Editing a nanobody against a Nitrospina J domain-containing protein

The target is a J domain-containing protein from Nitrospina, possibly a single domain of it.

Target sequence: MFDKLFDWMKKNEPSKEAPPETAELTPEAKQALIKNWYATLGVPEGSDLGTCRRAWKQLLAKYHKDLISEDDDAQQEASRMTQRINEAYRGLQDELF

Starting nanobody, numbered sequentially rather than by an antibody scheme: EVQLQESGGGLVQAGGSLRLSCAASGSISGYLIAGWYRQAPGKQREVVAVISSGGSTYYVDSVKGRFTISRDNAKNTVYLQMNSLKPEDTAVYYCNVRVSLSGRYQEWGKGTLVTVSS

Predicted starting complex, target first:
């Protein structure tokens, strides 16, 4: 048994020790998610909130018919897409504006 | 407030695979980001992989192509499939959920130990 690994394992057993209360995502992780939000709305990275809002509303309108459709498959896809575009818009609004 | 419990850790030889699971005590749909972090000997805790509620993912470079994060909405469970494991992957792995990109309103699991032998 490797002495250093064994000692580390004893110190680092899953435990009641709390992780840092405010551990943050790295800048790289945040930027990757933000980039995906702009791409989801179909707007350039760095677009202002007004541009993001217009794109968001256009995408909602695109899926509105299917959200109220009696076709279960169309309704489920529209619901999924609406969740994605709502996340993108709210995420950009809350985190950047 | 949800409670998170990791499972699936253990001892595995280099080149092997493990699947970590993170079970939540309730719905995690209100958490924008779910993720896996790890803390290795002598290192700070680092993000390994995250997945947004809309399905966007991020992986730290050292695990790209080998690890896959996923989410099972029906089971309120987050997974980390770890393939082609290396000794450098040895760490305590922690599940996390958070409401925003900031750290406010987040929950951590207690961790599960992954040991990869050479």
């Amino acid at each position: 048994m490797f002495d250093k690994l064994f000692d580390w394992m004893k110190k680092n057993e899953p435990s009641k020790e709390a992780p840092p209360e405010t551990a943050e995502l790295t800048p790289e992780a945040k930027q990757a998610l933000i980039k995906n939000w702009y791409a989801t709305l179909g707007v350039p990275e760095g677009s202002d909130l007004g541009t993001c809002r217009r794109a968001w509303k256009q995408l909602l309108a695109k899926y509105h018919k299917d959200l109220i459709s009696e076709d279960d498959d169309a309704q489920q896809e529209a619901s999924r897409m609406t969740q994605r575009i709502n996340e993108a818009y709210r995420g950009l609004q809350d985190e950047l504006f | 407030e949800v409670q998170l419990q990791e499972s699936g850790g253990g001892l595995v030889q280099a080149g092997g695979s493990l699947r970590l699971s993170c079970a939540a005590s309730g719905s995690i749909s209100g958490y924008l980001i779910a993720g896996w972090y790890r803390q290795a000997p002598g290192k700070q805790r680092e993000v390994v992989a995250v997945i947004s509620s809309g399905g966007s993912t991020y992986y730290v470079d050292s695990v790209k192509g080998r690890f896959t994060i996923s989410r099972d909405n029906a089971k309120n469970t987050v997974y980390l499939q770890m393939n082609s494991l290396k000794p450098e992957d040895t760490a305590v792995y922690y599940c996390n959920v958070r409401v925003s990109l900031s750290g406010r309103y987040q929950e951590w699991g207690k961790g599960t130990l992954v040991t990869v032998s050479s």

Every structure and every effect on binding here is a computer prediction, not a measurement.

1. The first round makes the edit Q106K in the nanobody's CDR3 loop, where Gln106 has no consistent contact with the target. The variant scores about level with the start, which remains the working design. Lys106 rests against the target's Glu21 and hydrogen-bonds to its backbone, so new contacts need not bring a predicted gain.

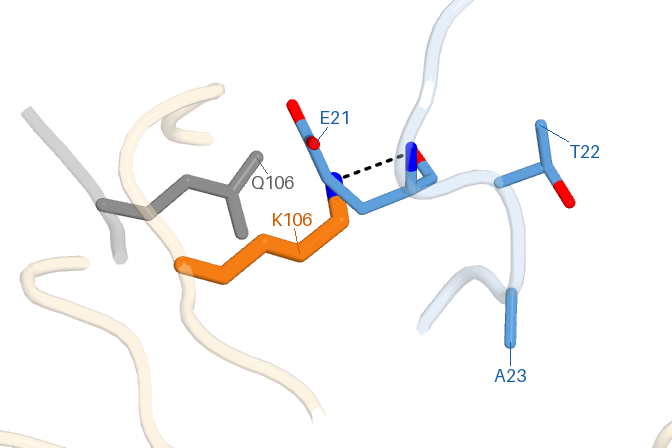
Q106K beside target Glu21, Thr22 and Ala23, with the old side chain in gray, the new one in orange and target residues in blue. The close-ups each come from a single predicted structure, whose polar contacts are dashed; the text follows the consensus of the predictions, so the two can differ.

2. The edit I33Y changes a CDR1 isoleucine that only grazes the target's Leu33. The variant is far less likely to bind, by the model, and is dropped. No reliable bound arrangement emerges. One possible reason is that the site has no room for a tyrosine ring.

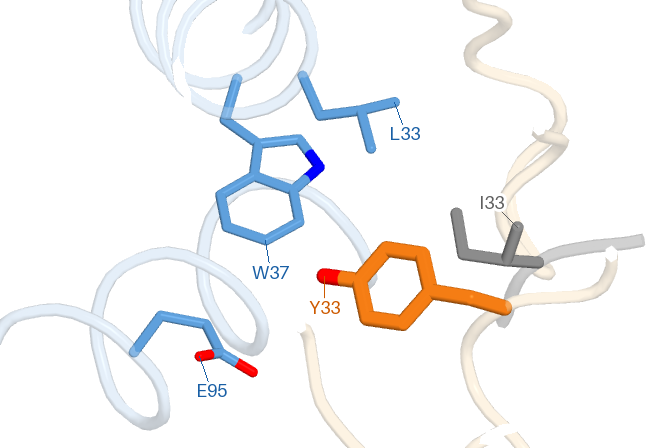
I33Y with target Leu33, Trp37 and Glu95.

3. In CDR2, S53N replaces a serine that hydrogen-bonds to the target's Glu87 through both backbone and side chain. The result is expected to be a stronger binder and becomes the working design. Asn53 keeps the backbone bond but gives up the side-chain one, so the contacts do not explain the gain.

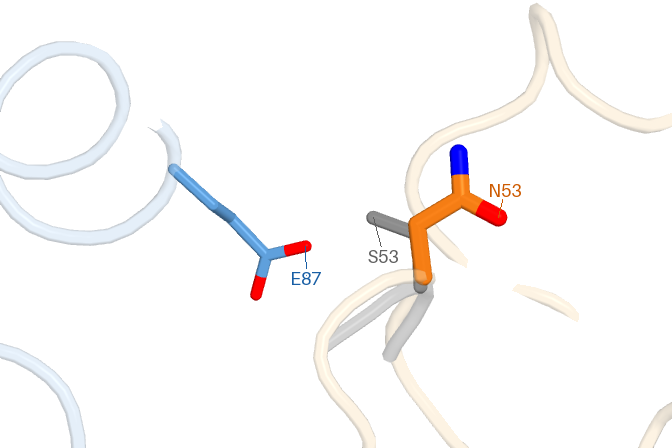
S53N beside target Glu87.

4. Next door, S52T adds a methyl group to a serine that also hydrogen-bonds to target Glu87. The variant scores above the working design, and the edit is carried forward. Thr52 keeps that bond and now nestles against target Leu33, while elsewhere the binder's Thr115 meets target Leu5. Threonine probably suits this spot because it offers a hydroxyl to the carboxylate and a nonpolar surface to the leucine.

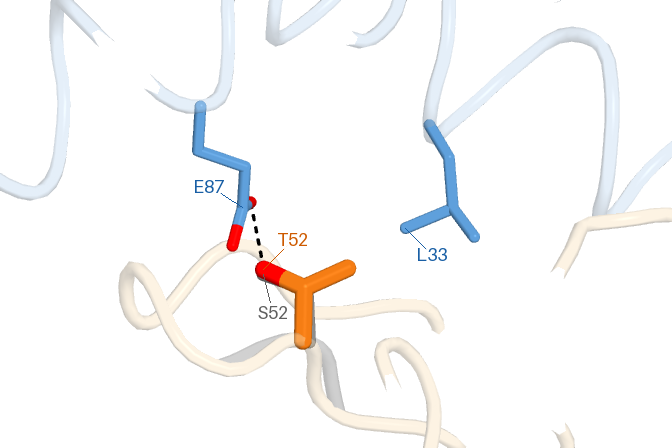
S52T with target Leu33 and Glu87.

5. The edit L101W enlarges a CDR3 leucine that sits among the target's Lys30, Ile34, Trp37 and Glu95. This design is far inferior by the score, so leucine stays. The model cannot place the nanobody with confidence. These helical target residues seem to form a pocket too tight for an indole ring.

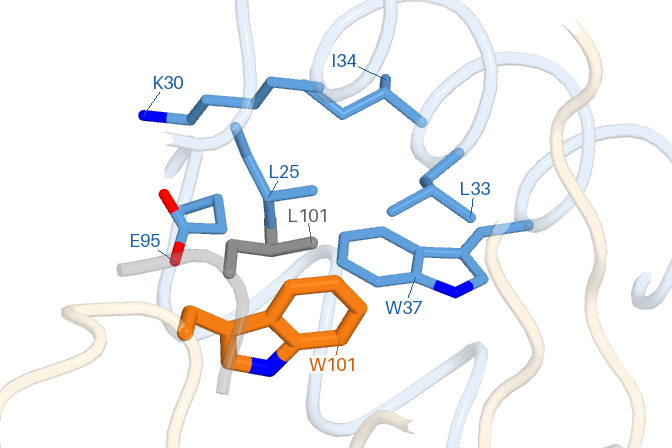
L101W with target Leu25, Lys30, Leu33, Ile34, Trp37 and Glu95.

6. With N53S, binder position 53 returns to serine. In the working design, the backbone of Asn53 hydrogen-bonds to target Gln83 and Glu87. The reversal is expected to give a weaker binder, and asparagine is retained. Ser53 regains its side-chain bond to Glu87, but the bond to Gln83 disappears, as does the contact between binder Thr115 and target Leu5. Asparagine is thus preferred with either serine or threonine at position 52, perhaps through an effect on loop shape.

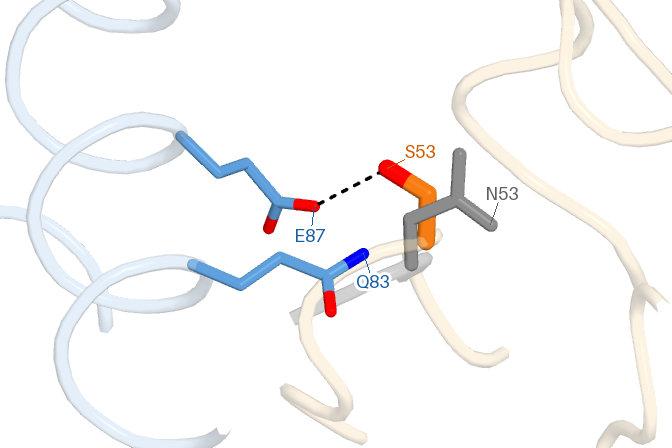
N53S with target Gln83 and Glu87.

7. This round tries Q106Y, at a glutamine that now brushes target Glu21. The variant is about as likely to bind as the working design, by the model, and is not kept. Tyr106 lies against target Ala23, while binder Tyr37 loses its contact there, and the backbone of binder Thr57 gains a hydrogen bond to target Asn36. The gains and the loss may simply cancel.

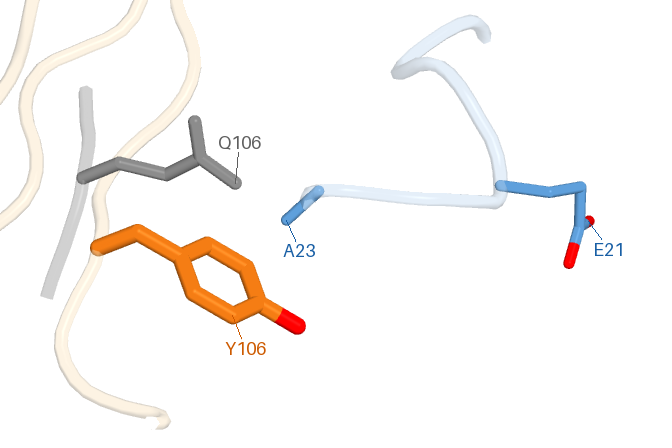
Q106Y with target Glu21 and Ala23.

8. The edit G54S gives a side chain to a CDR2 glycine whose backbone hydrogen-bonds to target Arg84 and Glu87. The result is superior by the score and becomes the working design, now carrying S52T, S53N and G54S. Ser54 fits against target Gln83, Arg84 and Glu87, bonding to Glu87 through both backbone and hydroxyl. The backbone bond to Arg84 goes, as does the packing of binder Ser56 against target Asn36. A small hydrogen-bond donor plausibly fills space beside the helix while complementing the glutamate.

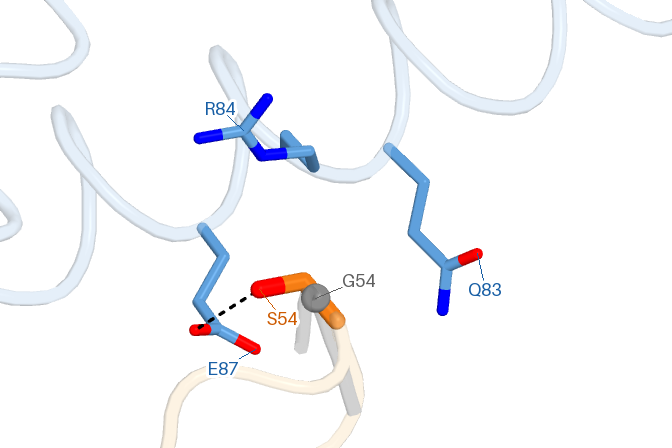
G54S with target Gln83, Arg84 and Glu87.

9. Back in CDR3, L101D replaces the leucine that contacts target Lys30, Ile34, Trp37 and Glu95, and whose backbone hydrogen-bonds to Glu95. The variant scores far below the working design and is discarded. No dependable complex is predicted. Aspartate likely removes nonpolar packing and brings a negative charge into a partly hydrophobic site near Glu95.

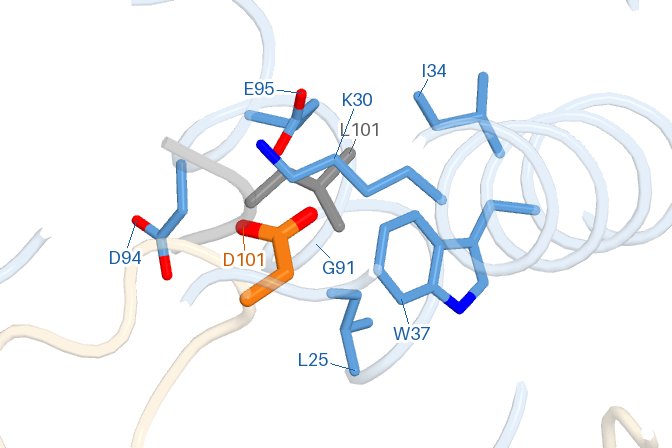
L101D with target residues including Lys30, Ile34, Trp37, Asp94 and Glu95.

10. The edit S54D alters the serine that lies against target Gln83, Arg84 and Glu87 and hydrogen-bonds to Glu87. This is expected to be a much weaker binder, so Ser54 stays. Asp54 packs against Arg84 and Glu87 and makes backbone bonds to them, but its carboxylate sits close to that of Glu87. Binder Asn53 loses its bond to Gln83, and binder Arg45 its contact with target Ala23. Repulsion between like charges is the likely cause, despite the nearby arginine.

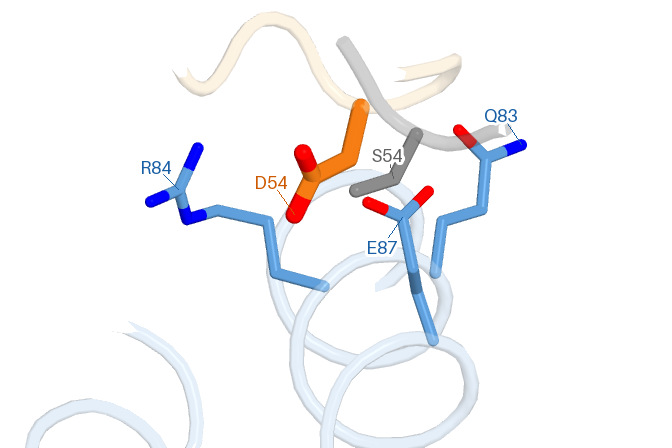
S54D with target Gln83, Arg84 and Glu87.

11. Next, L101Y puts tyrosine in place of the leucine surrounded by target Lys30, Ile34, Trp37 and Glu95. By the model, the variant is far less likely to bind, and it is set aside. Its position on the target is too uncertain to read contacts from. As with tryptophan, a large, rigid ring probably cannot fit where leucine does.

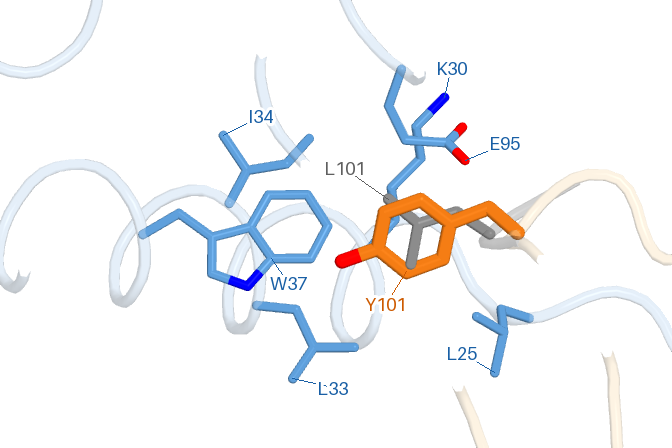
L101Y with target Leu25, Lys30, Leu33, Ile34, Trp37 and Glu95.

12. The edit S54Y swaps in an aromatic ring for the serine that touches target Gln83, Arg84 and Glu87. The design scores below the working design and is not adopted. Tyr54 touches the same residues and keeps the backbone bond to Glu87, but not the side-chain bond. Hydrogen bonds from binder Asn53 to target Gln83 and from binder Ser56 to target Asn36 also vanish, though the backbone of binder Thr57 now bonds to Asn36. Tyrosine seems to carry its hydroxyl too far out, while its lack of charge may explain why it costs less than aspartate.

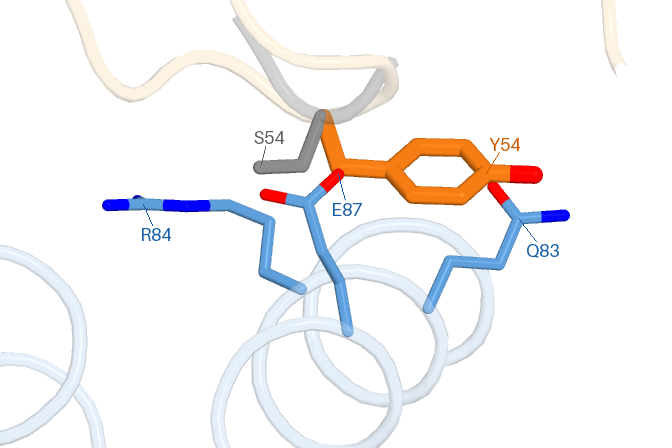
S54Y with target Gln83, Arg84 and Glu87.

13. In Y58F, the hydroxyl is removed from a CDR2 tyrosine lying across target Glu28, Ala29 and Ala32. The two designs are comparable by the score, and Tyr58 stays. Phe58 covers the same residues, and binder Arg98 gains a hydrogen bond to the backbone of target Ala23. This suggests that the contact relies on the ring more than the hydroxyl.

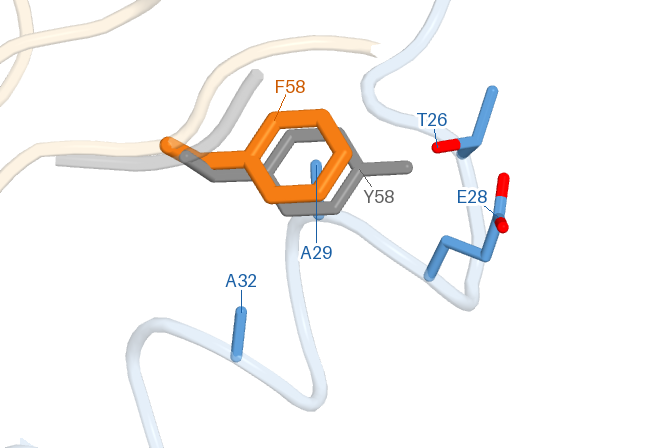
Y58F with target Thr26, Glu28, Ala29 and Ala32.

14. The edit T57V exchanges a hydroxyl for a methyl at a CDR2 threonine in faint contact with target Leu33. The variant is expected to bind about equally well, leaving the working design unchanged. Val57 only skims target Leu33 and Asn36, so this side chain probably contributes little to the interface.

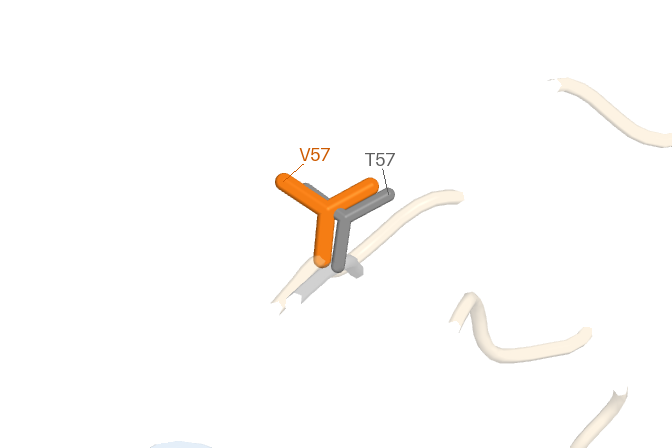
T57V, with no target residue near enough to be drawn.

15. The edit V50W enlarges a CDR2 valine that lightly touches target Leu25 and Leu33. The result is far inferior by the score and is dropped. Trp50 presses against target Ala29 and Leu33, and binder Ile33 now packs against that leucine too. However, binder Arg45 loses target Ala23, and binder Tyr58 loses target Glu28. The bulky ring may win local contact by shifting the rest of the interface.

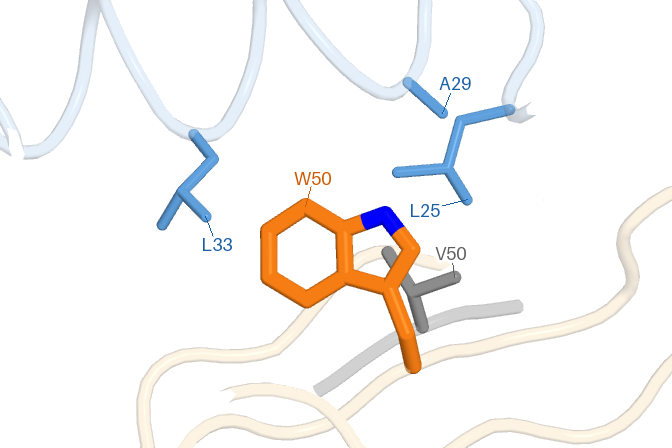
V50W with target Leu25, Ala29 and Leu33.

16. This round applies L101W to a working design that now includes Ser54. Leu101 still sits among target Lys30, Ile34, Trp37 and Glu95, with a backbone bond to Glu95. The variant scores far below the working design and is rejected. As in round 5, no trustworthy complex emerges, which suggests that the change in CDR2 cannot offset a poor fit in CDR3.

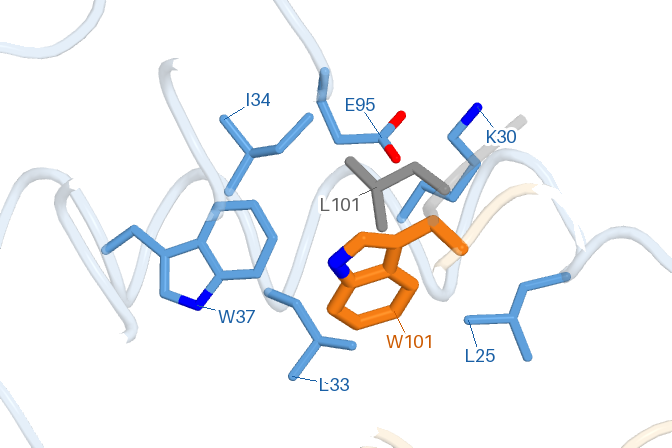
L101W among target Leu25, Lys30, Leu33, Ile34, Trp37 and Glu95.

The best design overall carries S52T, S53N and G54S. It is expected to be a far stronger binder than the starting nanobody, and its interface is predicted with confidence.

Final sequence: EVQLQESGGGLVQAGGSLRLSCAASGSISGYLIAGWYRQAPGKQREVVAVITNSGSTYYVDSVKGRFTISRDNAKNTVYLQMNSLKPEDTAVYYCNVRVSLSGRYQEWGKGTLVTVSS

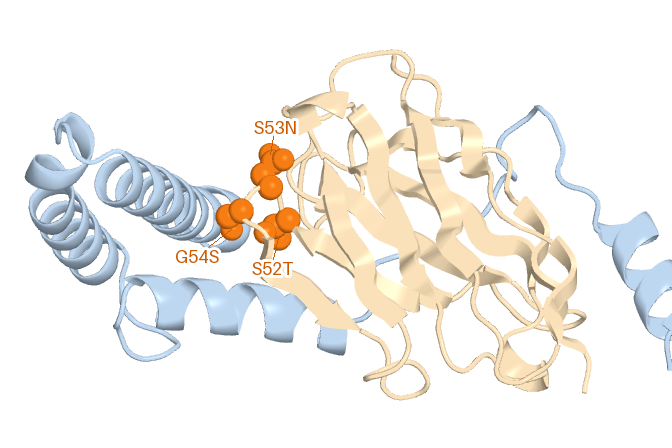
The whole final complex, with the target in pale blue, the binder in pale orange and the side chains that differ from the start as orange spheres.

Against this target, the predictions favor compact, uncharged polar side chains where CDR2 meets the helix bearing Gln83, Arg84 and Glu87. Among the residues tried, that means threonine at binder position 52, reaching both Glu87 and target Leu33, asparagine at 53, for reasons the contacts leave unclear, and serine at 54, offering its hydroxyl to Glu87. In CDR3 they favor leucine at 101, a medium-sized aliphatic side chain set against target Lys30, Ile34, Trp37 and Glu95. Position 50 does better with a small valine than with tryptophan, either tyrosine or phenylalanine serves at 58, and the edits tried at 57 and 106 make little difference.

The predictions disfavor negative charge at binder positions 54 and 101, both near target glutamates, and large aromatic rings at 33, 50, 54 and 101.